Q: What is the target?

A: It is a DUF413 domain-containing protein from Planctobacterium marinum, or possibly one domain of it.

Q: What site does the nanobody meet? These are the sequences, each numbered sequentially rather than by an antibody scheme.

Target: MQLEQGFVVAEPFRDQLNFPYGFGKSGDFSINEARLLATLGARLSKLEQGIVEPQNQVEEAFVDMCISMREPTTIVERLWRKYLRLTTTRRFHTLHGCSRVHSKDTGPTELVEEL

Starting nanobody: EVQLLESGGGLVQAGDSLRLSCAASGRTSNITSMGWFRQAPGKEREFVAAIRWIGGSTYYADSVKGRFTISRDNAKNTVYLQMNSLKPEDTAIYYCAALARLRDGDYGGVISLVYWGQGTQVTVSS

In silico complex, binder last:
């Protein structure tokens, strides 16, 4: 079992919709952030959704951060929050850019609070 | 879109119990957990308790462990918060929250959504 930052390493993580050329070429992530996200994003998503059970205290703390919405305290926790903010903002921006409703600058009623 | 409807708040005496309910309706299939947050006058909103949809694991703030119990009825998409041994410091507006996480296929992005109820007042007098 391989660990990175205390997380079980799973399959590579990709987001071809929002980052078609990879995380490192987007300008949104440092080299280390892009590496960690590509290595861990699939595991983090599964842990958050409950598809897999946490295997250690680091993974348990990550799940707790997701559910309680507490402030992130580790590099991986901050990275996942950053990724979610970017993907959620892109969805929000796309809706605003395609709809006259967003020209009124209405706040989201169903969108994520900044985590 | 998900709508959350809270009920069960009220005014009680210290040591009493209350049971809050939160029913989710609408597009509930992507909910991964539901729970409760509270906000007292002059304070920031704080986590109280949550339950995961898959696996049913429960999570509690330290201040309520042993006194509050969260449970769910998946057939009704409803969570309950049993609040025992209530204290004046438990006085707050209690908000139901539902977390939804969406992934667009194996290679699509993860979208994070949080839905909030309107809140229900719980007041505990000494």

A: The site spans helices and neighbouring loops. The binder's CDR2 and framework lie around target Ile67 and Met69, while CDR3 reaches target Phe13, Glu48 and the helix bearing Trp80 and Leu84. Every structure and binding effect here is computed by a model, not measured.

Q: What does L102F+G109A do in CDR3?

A: It is predicted to strengthen binding and becomes the best design so far. Binder Gly109 had a backbone hydrogen bond to target Asp15, whereas Ala109 rests against target Thr87. Position 102 makes no lasting contact either way. Binder Arg101 also trades its salt bridge with target Glu48 for hydrogen bonds to target Ser45 and Gln49. Neither swap can be credited alone.

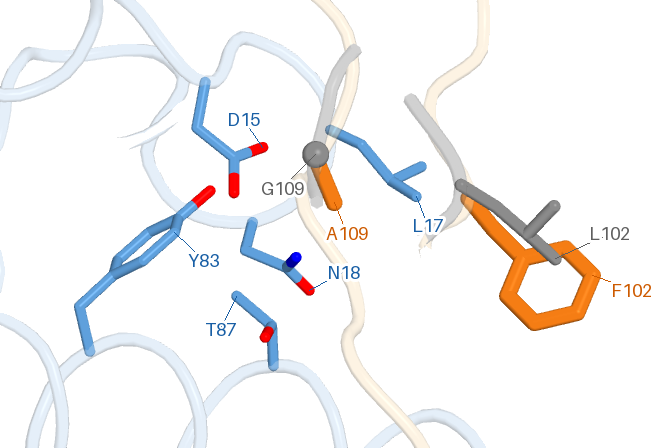
G109A and L102F near target Asp15 and Thr87, with old side chains gray, new ones orange and target residues blue. Here and below, any dashes link polar atoms that lie close in one sampled model; the text goes by what most predictions agree on, which may be fewer bonds.

Q: And D106E+A109I+S112L on top of that?

A: Predicted binding weakens sharply, so the variant is dropped. Binder Ser112 hydrogen-bonded to target Glu48 and lay against target Leu84; leucine cannot make that bond and only grazes both. Position 109 moves from target Thr87 to Leu17, position 106 stays uninvolved, and the pose shifts.

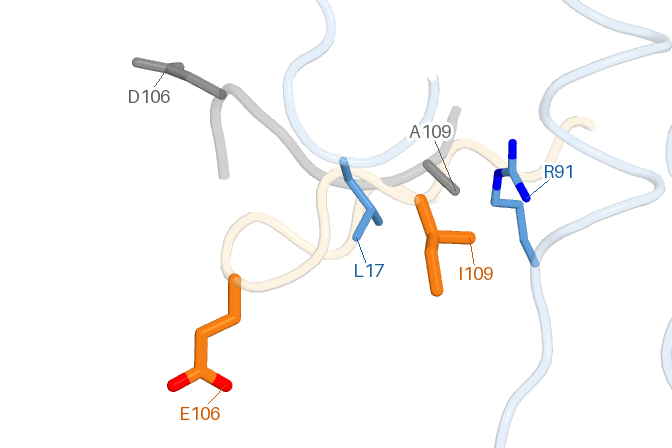
A109I and D106E near target Leu17 and Arg91, with the old binder laid onto the new pose.

Q: What about R52F, in CDR2?

A: Predicted binding is about the same, and arginine stays. Binder Arg52 hydrogen-bonded to the backbone of target Leu47 and Glu48. Phenylalanine instead covers more surface, including target Gly50 and Val63, which may offset the lost bonds.

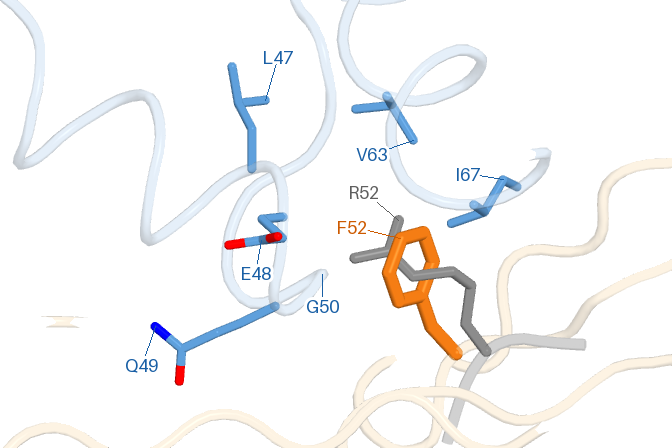
R52F among target Leu47, Glu48, Val63 and Ile67.

Q: How does A109Y+L113F fare?

A: It is predicted to weaken binding greatly and is discarded. Binder Tyr109 meets target Asp15 and Leu17 instead of Thr87, and binder position 113 loses its packing against target Val112. The pose shifts, perhaps because one or both rings fit poorly.

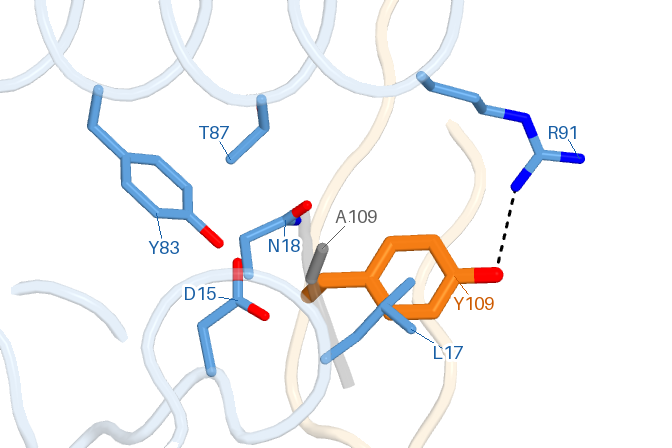
A109Y beside target Asp15, Leu17 and Thr87.

Q: What happens with R101M?

A: The prediction is stronger binding, making this the best design so far. Binder Arg101 hydrogen-bonded to target Ser45 and Gln49; methionine lies against both, and against target Glu48. A flexible, uncharged chain may cover this polar patch without the cost of stripping water from a charge.

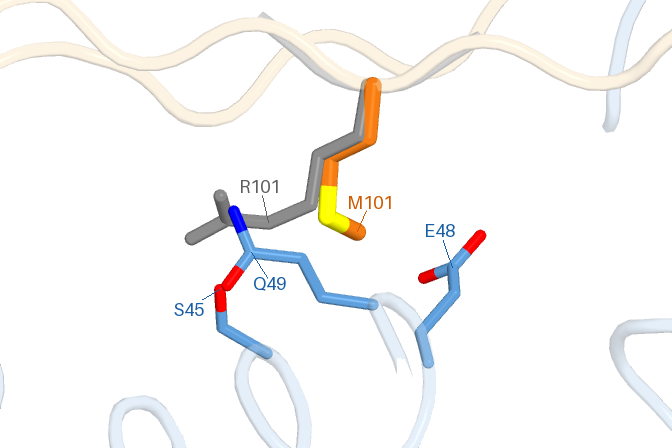
R101M against target Ser45, Glu48 and Gln49.

Q: And R52Y+Y107H+V110F?

A: No real change in binding is predicted, so none is kept. Binder Tyr52 retains arginine's hydrogen bonds and adds packing. However, binder His107 loses target Arg14, and binder Phe110 gives up valine's packing against target Trp80, Tyr83 and Leu84. Gains and losses may cancel.

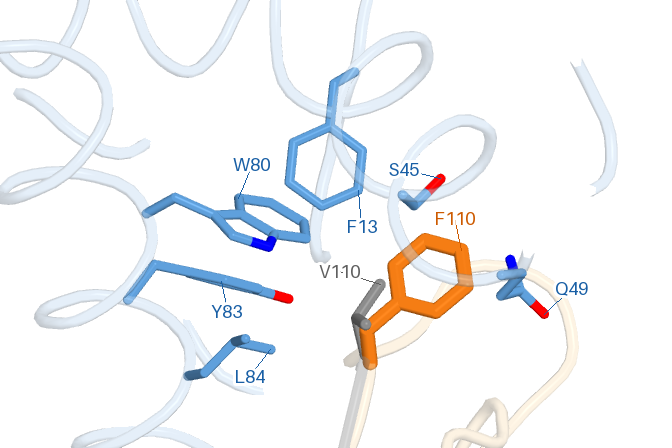
V110F near target Phe13, Ser45, Trp80 and Leu84.

Q: What does I54L do?

A: It leaves predicted binding much as it was, and isoleucine remains. These similarly sized binder side chains both sit against target Gly50.

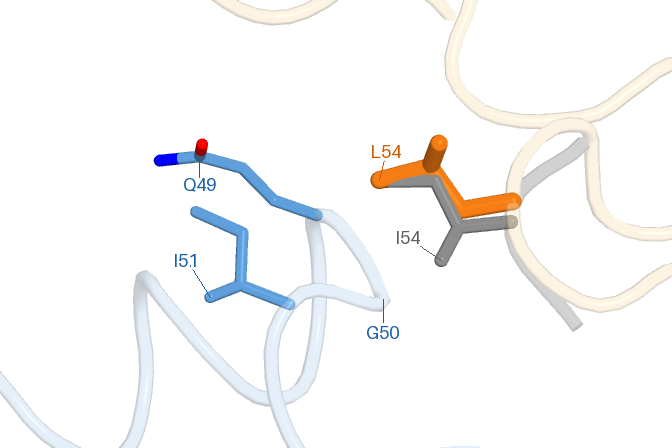
I54L beside target Gly50.

Q: How about A50L+F102L?

A: Binding is expected to hold steady, and the pair is set aside. Binder Leu50 reaches target Ile67, which alanine only brushed, while binder Leu102 merely skims target Arg91. Binder Arg103 meanwhile loses target Phe13 and Arg14.

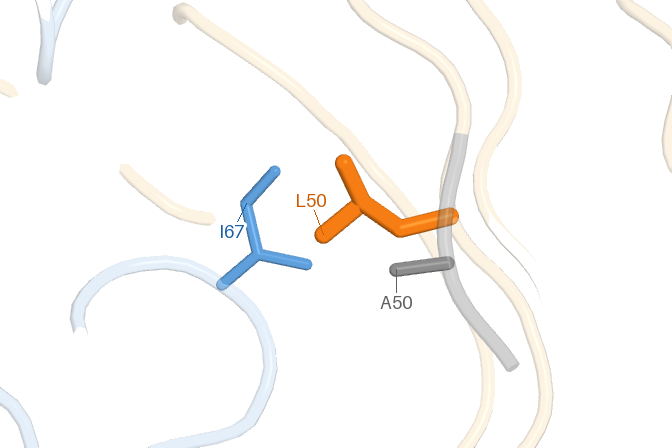
A50L next to target Ile67.

Q: And F102E+Y115W?

A: The modelled binding hardly moves, so neither is adopted. Both binder positions lacked lasting contacts. Glu102 now forms a salt bridge with target Arg91, and Trp115 grazes target Thr109 and Glu110. Water may compete with the new charge pair, limiting its value.

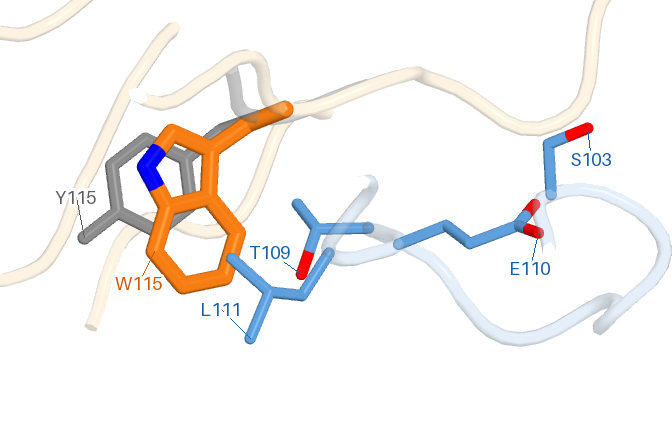
Y115W near target Thr109 and Glu110.

Q: What does R52F do with binder Met101 present?

A: Again, predicted binding is essentially unchanged, and arginine stays. The ring replaces hydrogen bonds to the target backbone with broader packing that includes target Val63. This position seems to accept either arrangement.

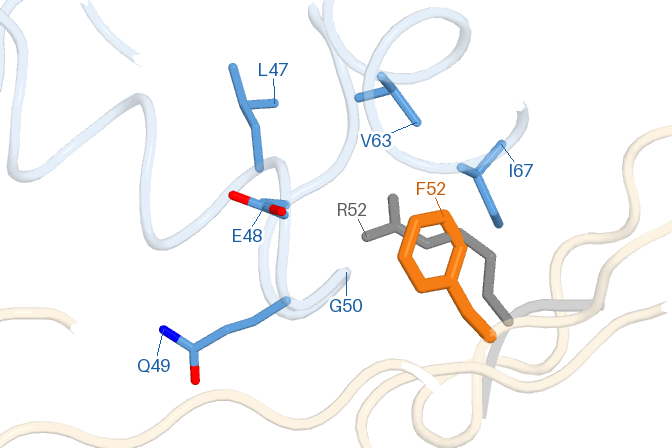
R52F near target Gln49, Gly50, Val63 and Ile67.

Q: What about I54S+Y107S+I111A?

A: The variant is predicted to bind about as well and is not retained. Binder Ser54 adds a hydrogen bond to the backbone of target Gly50. Binder Ser107 exchanges target Arg14 for Leu17, and binder Ala111 exchanges target Thr87 for Thr88. The pose shifts, complicating any separate reading of the swaps.

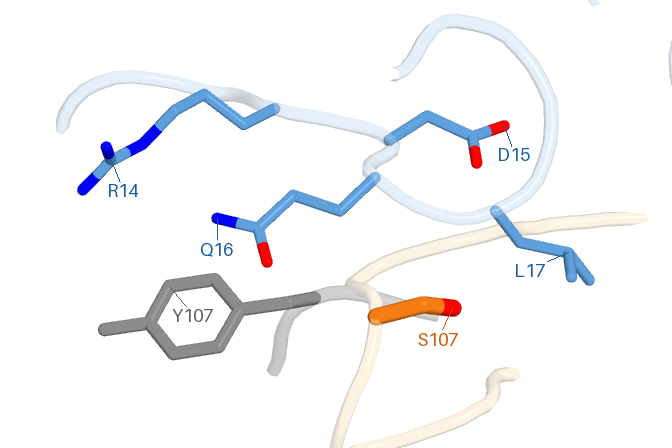
Y107S beside target Arg14, Gln16 and Leu17.

Q: And Y107T?

A: This swap is predicted to strengthen binding, giving the best design so far. Like tyrosine, binder Thr107 pairs its backbone with target Gln16, but it contacts target Leu17 rather than Arg14. Elsewhere, binder Ser112 and Val114 gain backbone hydrogen bonds to target Thr88 and Thr109, respectively. The compact, branched side chain may help CDR3 settle, although serine, with other swaps, brought no gain.

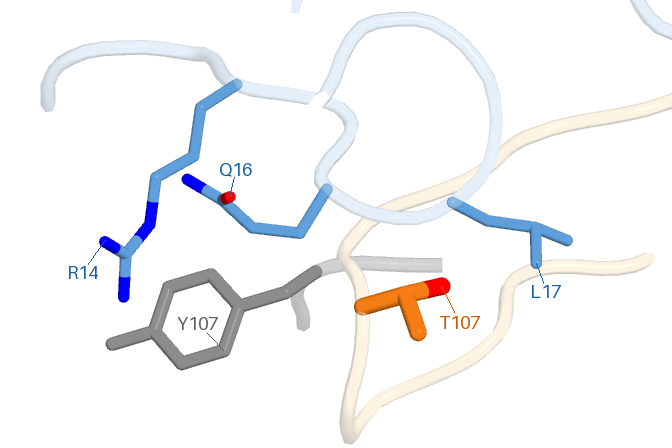
Y107T beside target Arg14, Gln16 and Leu17.

Q: How does R52M+Y59M+V110F turn out?

A: Weaker binding is predicted, so it is dropped. Binder Met52 cannot reproduce arginine's hydrogen bond to the backbone of target Leu47, though binder Met59 adds contact with target Asp64 and Ser68. Binder Phe110 again loses target Trp80 and Leu84. The ring may be too large there, but these swaps cannot be separated.

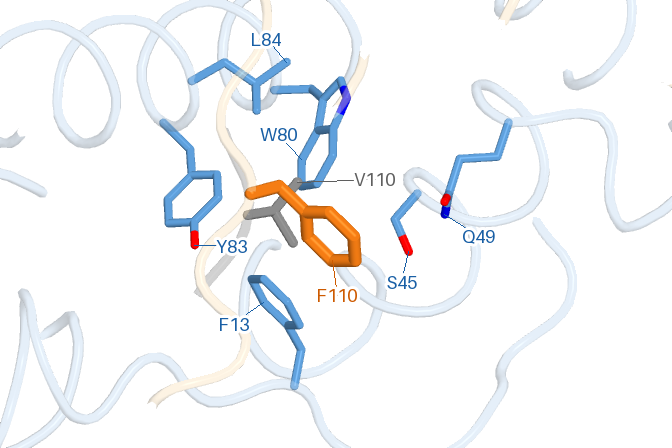
V110F near target Phe13, Ser45, Trp80 and Leu84.

Q: What does L99I+R103V+A109R do?

A: Predicted binding strengthens, and this becomes the best design so far. Binder Arg109 keeps alanine's contact with target Leu17 and also reaches target Asp15 and Thr87. Binder position 99 keeps target Met69 but loses Ile67, and position 103 remains marginal. Arginine's flexibility and charge may suit the acidic neighbour, although no salt bridge appears and the gain belongs to the trio.

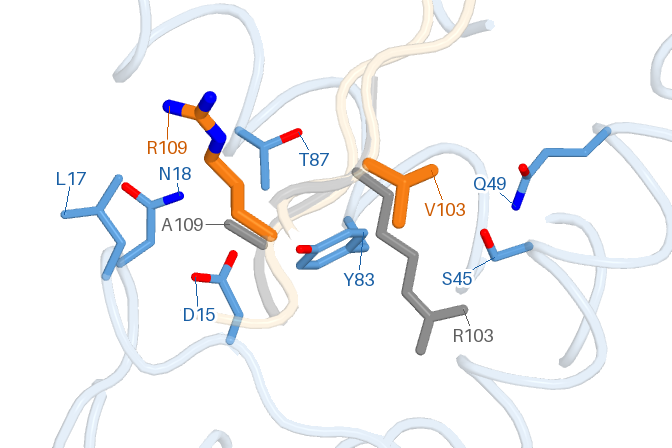
A109R and R103V, with target Asp15, Leu17, Ser45, Gln49 and Thr87.

Q: And S112T?

A: It makes little difference to predicted binding, so serine stays. Binder Thr112 preserves the hydroxyl's hydrogen bond to target Glu48 and the packing against target Leu84, while also touching target Leu115.

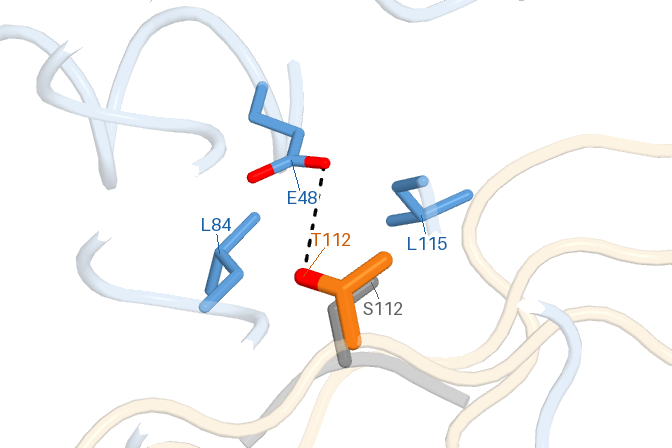
S112T among target Glu48, Leu84 and Leu115.

Q: What about V110I+S112I?

A: A large weakening of binding is predicted, and both are discarded. Binder Ile110 loses valine's contact with target Leu84. Binder Ile112 lies against target Glu48 with no hydroxyl to bond to it. Since threonine was tolerated, that missing hydroxyl is a plausible cause, though crowding at position 110 could contribute.

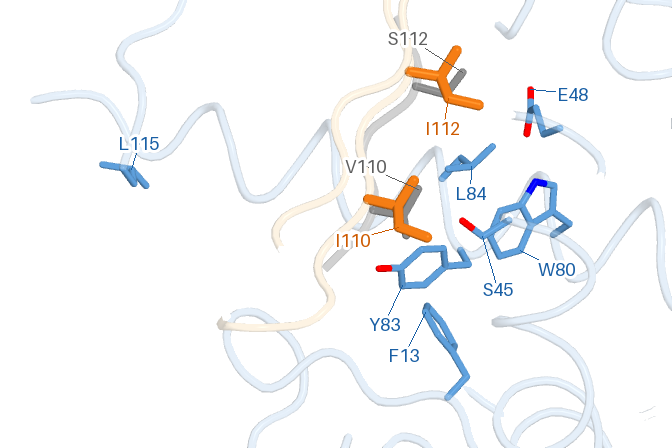
V110I and S112I near target Phe13, Glu48, Trp80 and Leu84.

Q: How does M101E fare?

A: It is predicted to weaken binding severely, so methionine stays. Binder Met101 lay against target Glu48 and Gln49, but glutamate yields no reliable pose from which to read contacts. Repulsion from target Glu48 is a reasonable inference.

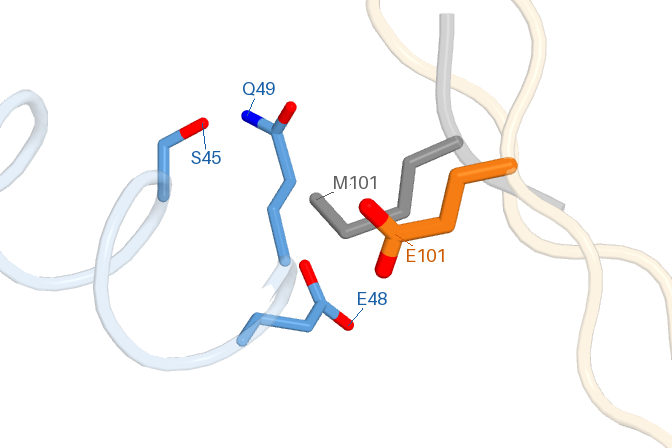
M101E with target Ser45, Glu48 and Gln49.

Q: And V114N?

A: Predicted binding stays level, and valine is kept. Binder Asn114 still meets target Met69 but loses target Leu115, suggesting that the latter contact matters little.

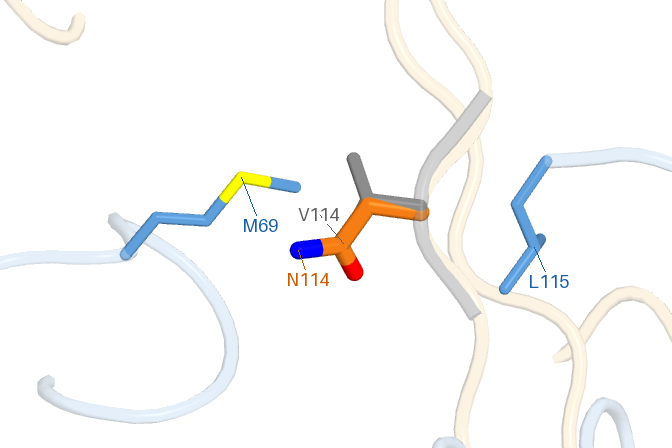
V114N beside target Met69 and Leu115.

Q: Which design is best overall?

A: It carries L99I+R101M+L102F+R103V+Y107T+G109R, all in CDR3. It is predicted to bind far more strongly than the start, with a confidently modelled interface.

Final nanobody: EVQLLESGGGLVQAGDSLRLSCAASGRTSNITSMGWFRQAPGKEREFVAAIRWIGGSTYYADSVKGRFTISRDNAKNTVYLQMNSLKPEDTAIYYCAAIAMFVDGDTGRVISLVYWGQGTQVTVSS

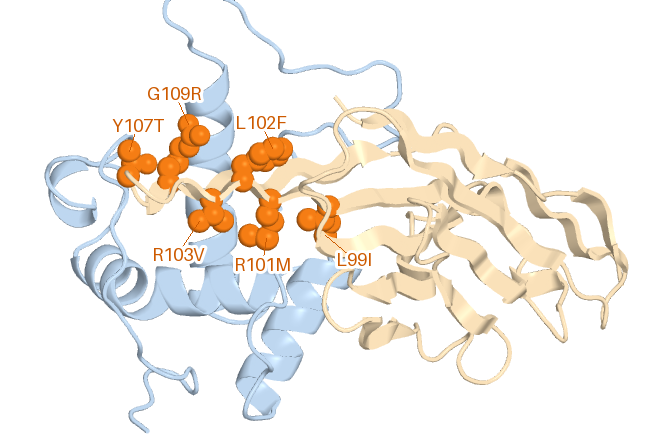
The final complex, with the target pale blue, the binder pale orange and side chains that differ from the start as orange spheres.

Q: What does this target want from a binder?

A: The predictions favor a hydrophobic face, including binder Phe37, Phe47, Tyr59, Ile99 and Trp116, over the target patch around Ile67 and Met69. Binder position 52 accepts arginine or an aromatic ring.

In the binder's CDR3, the clearest preferences are methionine at 101, against target Glu48 and Gln49, and threonine at 107, along target Gln16 and Leu17. Grouped swaps also support valine at 110, among target Phe13, Trp80 and Leu84, a small hydroxyl at 112 for target Glu48, and arginine at 109 near target Asp15.

The predictions argue against glutamate at binder position 101. Less certainly, because other swaps accompanied them, they disfavor leucine or isoleucine at 112, isoleucine or tyrosine at 109, and enlarging Val110.